Scientist: Our target is a nuclear transport factor 2 family protein from Actinomycetes, and the binder is a 63-residue minibinder.
Target sequence: MNAQQLFDAWVQAVLVKDTDAMADLYCEDGEHHFSFRDGAPFIKGREAIRAHLAATFGASPFTFQRLSACTVHRTTDPDTIIVECTFEGAAPGGAPFNPSYVEVLTARDGRIARVRDYENLAYRAGRQTPAADAAPAAPSA
Starting binder sequence: MSELSKLFTDKQKEKILSNAKKAYELAKEQGNEAMANKYSSFIRALEDDSDPEEILEYLMYFF

Here is the predicted structure of the unmutated complex.
């Protein structure tokens, strides 16, 4: 698969929460970088990525129904694409959850060699920190 | 029982914990201290029946 085909397959696996299918798209030594998280941590290796996805996304009550926006940019490296995307999803309890990402995906040997994930963390902060007059959530019992 | 039981059954919690421990061990084997520390904090939060909002923050490290 080329970089575009790998991204499309990765999105399809996300929408059905098939975390094994997601992990299988990576090279054995593939990397996943959380580039906007503190310290820009990363995971190296398909099996480490598999364990991470099983522990986090696979267990998560967050769901995604579709990719609601997507722009793909080709780069001077034919194996690297940059994707600007937004998912349409739901948080626990059914509230809308529509996170945005910039994904820098590099393919090698028909698999993902590296993803650098630039999640819009301000989206999450903006939902909890009022930009205008957002009312705070009621406390749970 | 904790508020965590409202999000997850005991079986689901045990599965999450098992997967997080596997992720922790792989990170430790690779010398990946940054991810090992995150998994360690997540495991502690699960074992201590921490606030569900804290657990959800760990589960939001999707991709």
């Amino acid at each position: 698969m080329n970089a575009q085909q790998l991204f499309d397959a990765w999105v399809q696996a996300v929408l059905v929460k098939d975390t094994d299918a997601m992990a299988d798209l990576y090279c054995e030594d593939g990397e996943h970088h959380f580039s906007f998280r503190d310290g820009a941590p990363f995971i190296k290796g398909r099996e480490a990525i598999r364990a991470h996805l099983a522990a986090t996304f696979g267990a998560s009550p967050f769901t995604f129904q579709r990719l609601s926006a997507c722009t793909v940019h080709r780069t001077t490296d034919p194996d690297t694409i940059i994707v600007e995307c937004t998912f349409e999803g739901a948080a626990p309890g059914g509230a809308p959850f529509n996170p945005s990402y910039v994904e820098v995906l590099t393919a090698r040997d028909g698999r993902i060699a590296r993803v650098r994930d630039y999640e819009n963390l301000a989206y999450r902060a903006g939902r909890q920190t009022p930009a205008a007059d957002a009312a705070p959530a009621a406390p749970s019992a | 029982m904790s508020e965590l039981s409202k999000l997850f059954t005991d079986k689901q919690k045990e599965k999450i914990l098992s997967n997080a421990k596997k992720a922790y061990e792989l990170a430790k084997e690779q010398g990946n201290e940054a991810m090992a520390n995150k998994y360690s904090s997540f495991i502690r939060a699960l074992e201590d029946d921490s606030d569900p909002e804290e657990i959800l923050e760990y589960l939001m490290y999707f991709f």
Every structure and every effect we discuss is a model's prediction; nothing here has been tested in the lab. First round: does Q30E + Y39R strengthen or weaken the complex with the target?

Colleague: It weakens it, by a large predicted margin, so the starting sequence remains the best design so far. Gln30, in the binder's second helix, uses its side chain to hydrogen-bond the backbone of the target's Lys44. Glu30 only hovers near Lys44 and Ala48. Tyr39, in the third helix, both hydrogen-bonds the target's His52 and rests against it; Arg39 keeps the hydrogen bond but loses the packing. Losing the aromatic ring may be part of the cost, though the two mutations can't be separated.

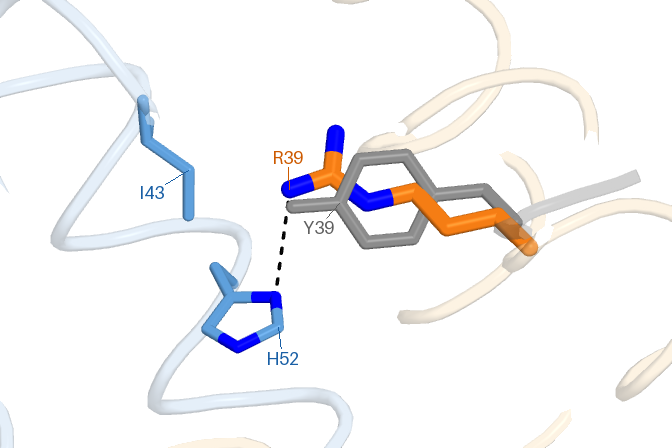
Y39R with the target's Ile43 and His52; the old side chain is gray, the new one orange and the target's residues blue. Each close-up shows one of several predicted models, with close polar atoms joined by dashes; the discussion ignores those that don't recur across predictions.

Scientist: Next is N19L + M35F + M60L. Does this variant represent an improvement in binding to the target?

Colleague: Yes, a predicted improvement, and all three mutations carry forward into the best design so far. Leu19, in the second helix, covers the same target residues as Asn19 did, Ala54 and Ala55. In the third helix, Met35 touches the target's Pro41 and Ile43; Phe35 keeps both and adds Phe34, Phe42 and His52. Leu60, in the fourth helix, still lies against Phe62, Phe97 and Arg124, although Met60's backbone hydrogen bond to Arg124 is no longer seen. More oily surface against an oily patch is a likely reason, but the credit belongs to the trio.

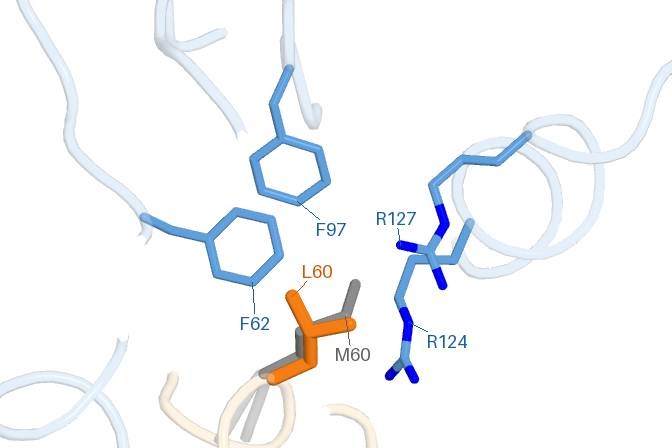
M60L beside the target's Phe62, Phe97, Arg124 and Arg127.

Scientist: If it isn't too much trouble, is A20G + F42H + F63E likely to hurt the interaction with the target?

Colleague: Yes, it likely hurts it, so the best design so far stands. Positions 20 and 42 have little to lose, since both side chains only skim the target's Ala55. Phe63, in the binder's C-terminal tail, is different: it fills a pocket formed by the target's Trp10, Val14, Met22, Phe57, Phe64 and Tyr101. Glu63 keeps only Tyr101 and ends up close to Asp117. A negative charge leaving an oily pocket for a negatively charged neighbour is a plausible cause.

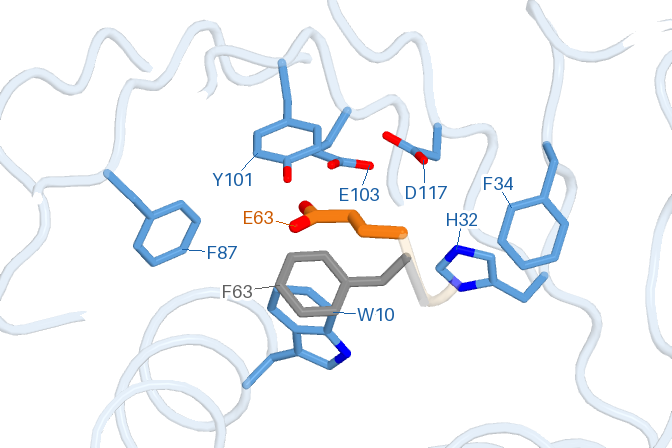
F63E with the target's Trp10, His32, Phe34, Phe87, Tyr101, Glu103 and Asp117.

Scientist: Does A27F + F62Y improve binding to the target?

Colleague: No, it's predicted to be roughly neutral, and the best design so far doesn't change. Ala27, in the second helix, has no lasting contact with the target, whereas Phe27 reaches Ile43, Ala48 and His52. In the tail, Phe62 touches the target's Thr56, Phe57 and Phe64. Tyr62 gives those up, keeping only the backbone hydrogen bond to His52. The gain at 27 may be offsetting the loss at 62, but this pair alone can't show that.

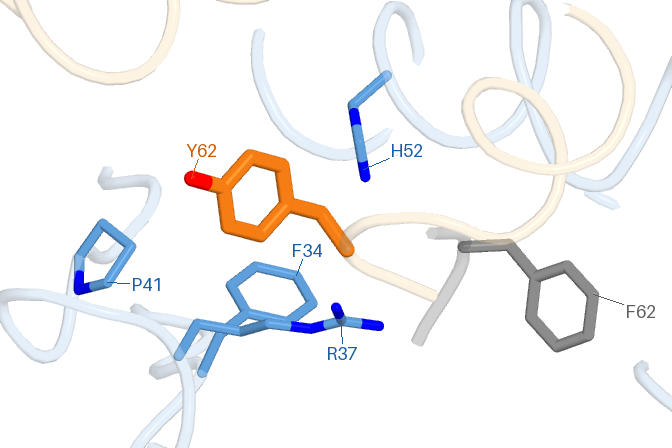
F62Y with the target's Phe34, Arg37, Pro41 and His52, the old binder laid onto the new pose.

Scientist: And Q30A + F35Y: does it strengthen or weaken the complex with the target?

Colleague: The prediction is that it weakens it, and heavily, so neither mutation is kept. In the best design so far, Gln30 sits only loosely by the target's Lys44 and Ala48, and Ala30 does even less. Tyr35 holds on to Pro41, Ile43 and His52 and gains a hydrogen bond to His52, but it no longer touches Phe34 or Phe42. Adding a polar hydroxyl among oily residues may cost something. Even so, these contacts don't account for so large a drop.

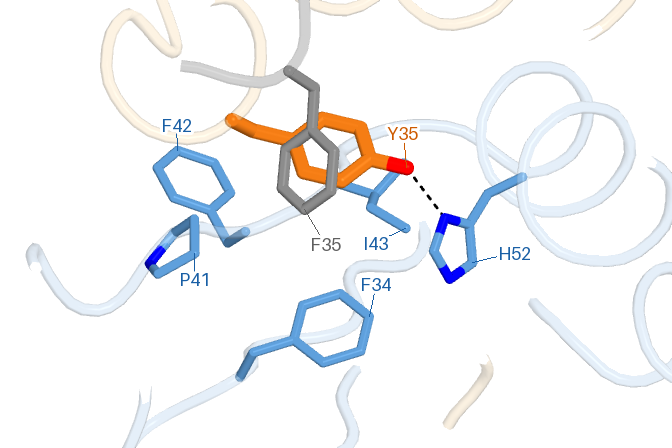
F35Y with the target's Phe34, Pro41, Phe42, Ile43 and His52.

Scientist: What about A23W + N32F + L60D? Does the variant represent an improvement in binding?

Colleague: No, a regression, and a large one by the model's estimate. The best design so far is unchanged. There, Ala23 rests on the target's Ala51, the side chain of Asn32 hydrogen-bonds the backbone of Phe42, and Leu60 lies against Phe62, Phe97 and Arg124. For the variant, the model can't place the binder reliably, so its new contacts can't be read. Aspartate's charge would probably suit the two phenylalanines near position 60 poorly, but any of the three mutations could be responsible.

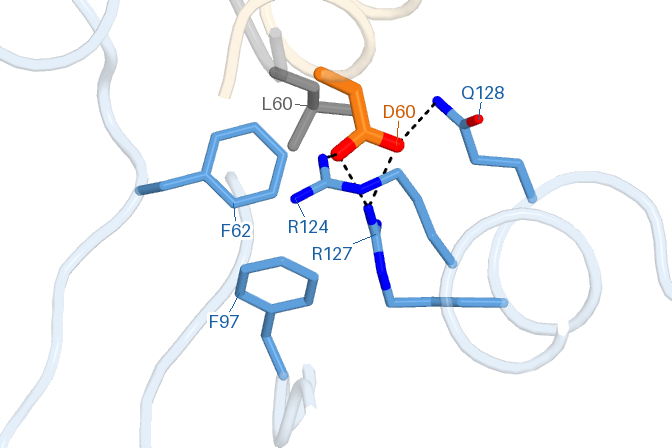
L60D near the target's Phe62, Phe97, Arg124, Arg127 and Gln128.

Scientist: Could you let me know whether L19V + L59I is likely to hurt the interaction with the target?

Colleague: Yes, it likely hurts it badly, and the best design so far holds its place. Yet the direct changes are small. Val19 still touches the target's Ala54 and Ala55. Ile59, in the fourth helix, keeps Thr56 and Ser60 but loses Ala59. Nearby, Tyr61 loses its contact with Phe34 and its backbone hydrogen bond to His52. The reshaped side chains may fit less snugly, but the contacts don't really explain a loss of this size.

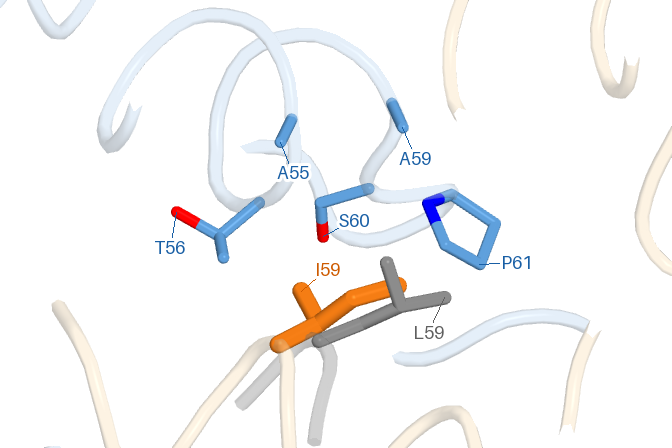
L59I with the target's Ala55, Thr56, Ala59, Ser60 and Pro61.

Scientist: Does Y39F + L59F improve binding to the target?

Colleague: No, the model expects it to make binding worse, so both positions stay as they were. Phe39 still rests on the target's His52 and adds Ala55 and Thr56, but it can't make Tyr39's hydrogen bond to His52. Phe59 keeps all of Leu59's contacts and adds Pro61. Meanwhile, the backbones of Tyr61 and Phe62 both lose their hydrogen bonds to His52. Those lost polar contacts may outweigh the extra oily surface.

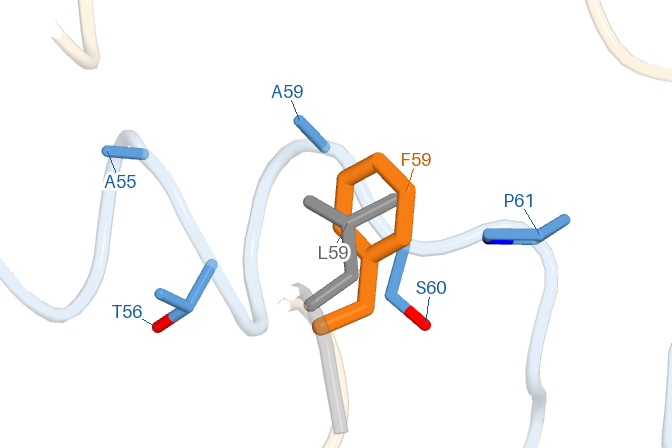
L59F with the target's Ala55, Thr56, Ala59, Ser60 and Pro61.

Scientist: Then I16V + L60K. Stronger or weaker complex with the target?

Colleague: Much weaker, according to the prediction, and the best design so far is retained. Val16, in the second helix, keeps Ile16's contact with the target's Ala59. Lys60 still lies along Phe62 and Phe97 but drops Arg124. Putting a positive charge near that arginine is a reasonable suspect, though the pairing leaves some doubt.

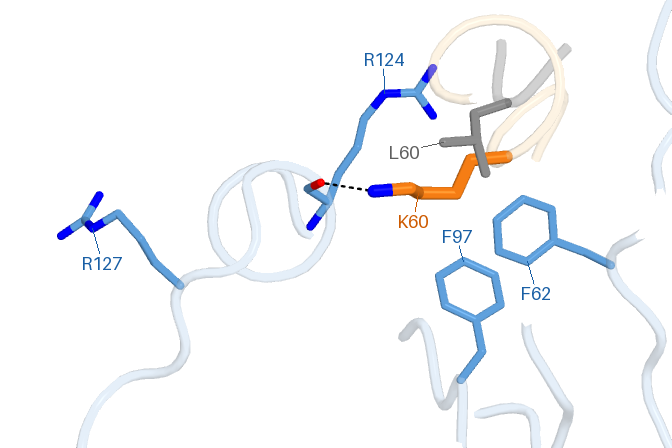
L60K with the target's Phe62, Phe97, Arg124 and Arg127.

Scientist: Does the L56I + E57I + F63Y variant represent an improvement in binding to the target?

Colleague: No, a predicted regression, so none of the three is adopted. In the fourth helix, Leu56 touches the target's Pro61, while Ile56 moves to Phe62. Glu57 forms a salt bridge with Arg124; Ile57 can't, and rests on Gln128 instead. Tyr63 leaves the oily pocket that Phe63 fills and lingers loosely near Phe34, His52 and Arg124. The tyrosine's hydroxyl may be unwelcome in that pocket, but the lost salt bridge could matter just as much.

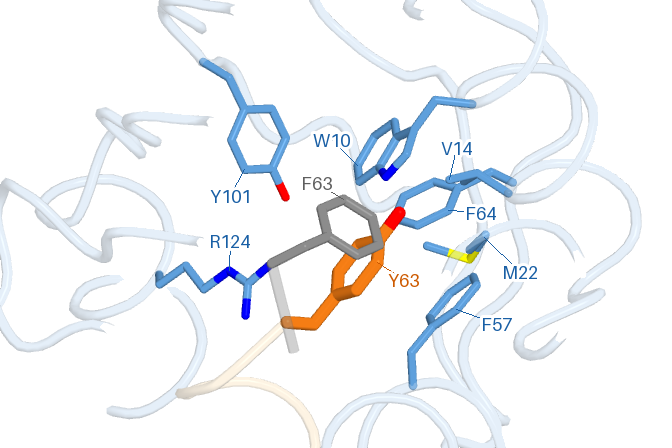
F63Y with the target's Trp10, Val14, Met22, Phe57, Phe64, Tyr101 and Arg124.

Scientist: Is F35R + L56P likely to hurt the interaction with the target?

Colleague: Yes, severely, if the prediction holds, and the best design so far remains in place. Phe35 spans the target's Phe34, Pro41, Phe42, Ile43 and His52, and Leu56 sits on Pro61. With both replaced, the model has no trustworthy placement for the binder. A charged arginine is a poor match for the oily patch under position 35, which may contribute, but the proline can't be cleared.

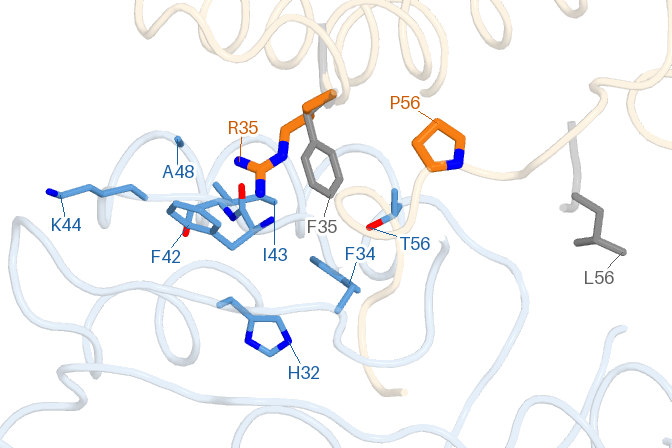
F35R + L56P laid onto the earlier design's pose, with the target's His32, Phe34, Phe42, Ile43, Lys44, Ala48 and Thr56.

Scientist: Does Q30H + Y61R improve binding to the target?

Colleague: No, it's predicted to make binding much worse, so it isn't carried forward. His30 settles against the target's Ala48. In the tail, Tyr61 lies against Phe34 and Arg37, with its backbone hydrogen-bonded to His52. Arg61 loses that packing, and its backbone bonds to Arg37 instead. Elsewhere, Asn32 loses its hydrogen bond to the backbone of Phe42. Like charges at binder Arg61 and target Arg37 could be part of the problem.

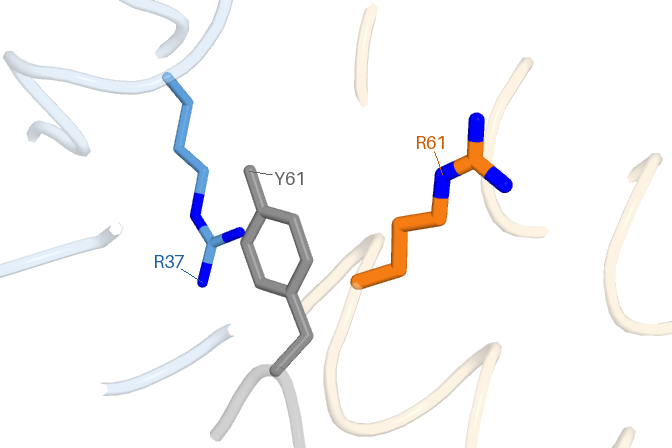
Y61R with the target's Arg37, the old binder laid onto the new pose.

Scientist: How about F8M + N32Y? Does it strengthen or weaken the complex?

Colleague: It weakens it, with a large predicted loss, and the best design so far stays. Phe8, in a loop near the start of the binder, sits on the target's Pro61; Met8 finds no lasting contact. Tyr32 gives up Asn32's hydrogen bond to the backbone of Phe42 but makes one to the backbone of Lys44, and also touches Ile43 and Lys44. Leu56 and Leu59 lose contacts too. Swapping Phe8's flat ring for a flexible chain may loosen that edge, though Tyr32's bulk could be to blame as well.

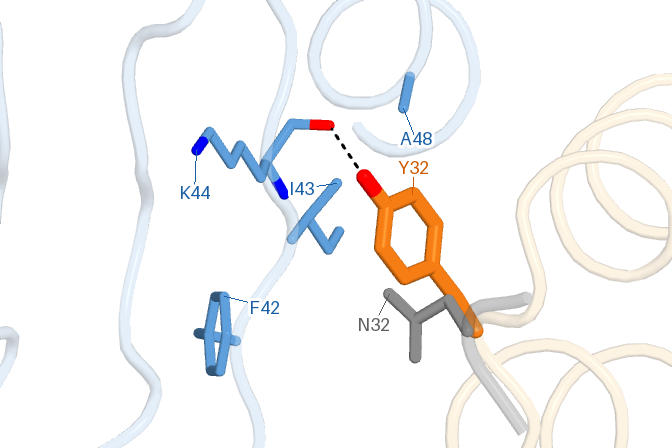
N32Y with the target's Phe42, Ile43, Lys44 and Ala48.

Scientist: Now L26V + A27F. Is this variant an improvement in binding to the target?

Colleague: Yes, an improvement by prediction, and both mutations join the best design so far. Leu26, in the second helix, has only marginal contact with the target's Glu47, Ala48 and Ala51; the smaller Val26 sits properly against Ala48. Next to it, Phe27 covers Ile43, Ala48 and His52, where Ala27 reached nothing. Tyr39 also gains Ala55, while Ile16 loses Ala59. The new aromatic surface is a likely contributor, but the pair shares the credit.

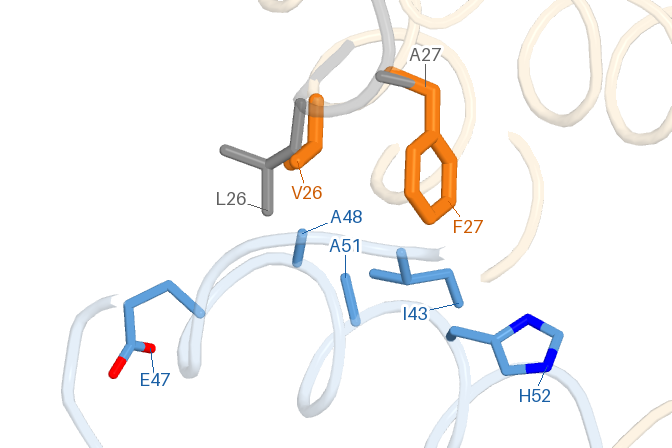
L26V + A27F with the target's Ile43, Glu47, Ala48, Ala51 and His52.

Scientist: With those two in place, would Y61K + F62Y be likely to hurt the interaction?

Colleague: Yes, it probably hurts it, so the best design so far keeps both aromatics. Lys61 loses Tyr61's packing on the target's Phe34 and Arg37, and its backbone hydrogen bond moves from His52 to Arg37. Tyr62 drops Thr56, Phe57 and Phe64, as well as the backbone bond to His52, and ends up only loosely near Arg37. Two oily anchors lost side by side is the simplest explanation.

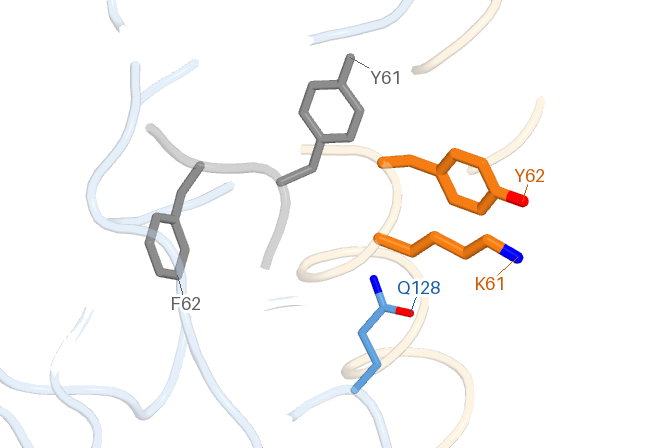
F62Y + Y61K near the target's Gln128, the old binder laid onto the new pose.

Scientist: Does L7I + Y61K + F63M improve binding to the target?

Colleague: No, the model has it making binding worse, and the best design so far is kept. Ile7, in the first helix, holds Leu7's contact with the target's Pro92 and adds Pro61. Lys61 again loses Phe34 and the packing on Arg37. Met63 keeps only Phe57 from the pocket and loses its backbone hydrogen bond to His32. The whole binder also shifts on the target. A flexible methionine probably fills an aromatic-lined pocket less well than phenylalanine.

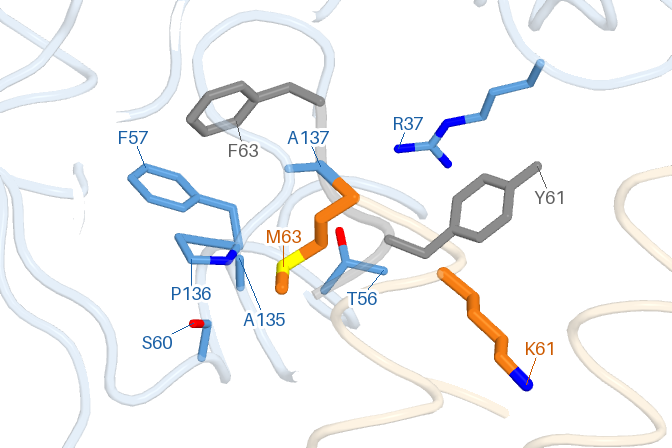
F63M + Y61K with the target's Arg37, Thr56, Phe57, Ser60, Ala135, Pro136 and Ala137, the old binder laid onto the new pose.

Scientist: And K22H + Y61K + F63M: stronger or weaker?

Colleague: Weaker, the prediction says, so the best design so far stands. His22, in the second helix, only grazes the target's Ala51, where Lys22 had no steady contact. Lys61 repeats its earlier losses. Met63 touches Thr56, Phe57 and Phe62 but misses the rest of the pocket, and Phe62 of the binder loses Phe57 and Phe64. Again, the poorly filled pocket is a fair suspect, with Y61K confounding it.

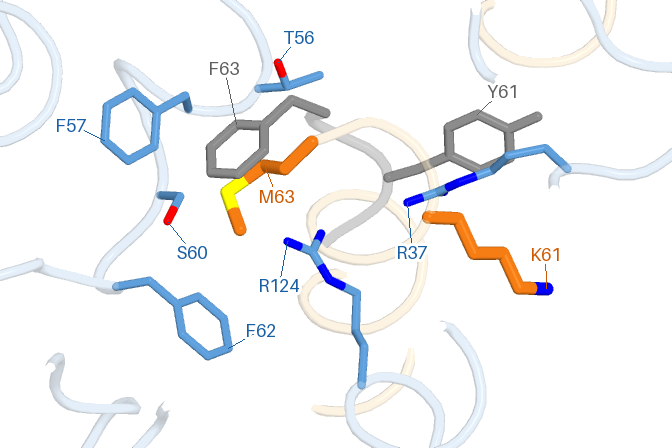
F63M + Y61K with the target's Arg37, Thr56, Phe57, Ser60, Phe62 and Arg124, the old binder laid onto the new pose.

Scientist: So where does that leave us?

Colleague: The overall best is the start plus N19L, L26V, A27F, M35F and M60L, and it's predicted to bind better than the start.
Final binder sequence: MSELSKLFTDKQKEKILSLAKKAYEVFKEQGNEAFANKYSSFIRALEDDSDPEEILEYLLYFF

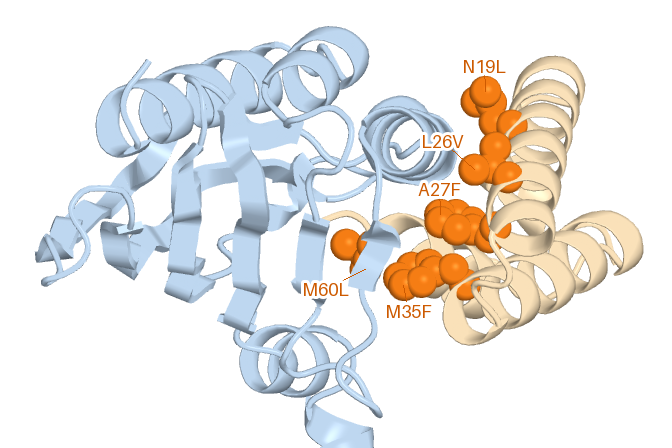
The whole final complex, target pale blue and binder pale orange, with the side chains that differ from the start as orange spheres.

Scientist: What does this target want from a binder?

Colleague: The predictions favor oily, mostly aromatic side chains at a few key positions. Phe63 belongs in the pocket around Trp10, Phe57 and Tyr101: Glu, Tyr and Met all appear in losing variants. Phe35 suits the patch from Phe34 to Ile43, where Tyr and Arg came with large losses. Phe27 adds to that side. Leu60 fits beside Phe62 and Phe97, a poor place for a charge. Tyr61 and Phe62 look worth keeping, though F62Y was neutral alongside A27F.

A few polar contacts seem to matter too: Tyr39 to His52, Asn32 to the backbone of Phe42, Gln30 to the backbone of Lys44, and Glu57 to Arg124. Avoid positive charge at 61, near Arg37, and be wary of reshaping Leu59, since both Ile and Phe sit in losing variants.

Keep one doubt in mind: no mutation was tried alone, so these are leanings about positions, not proven effects of single residues.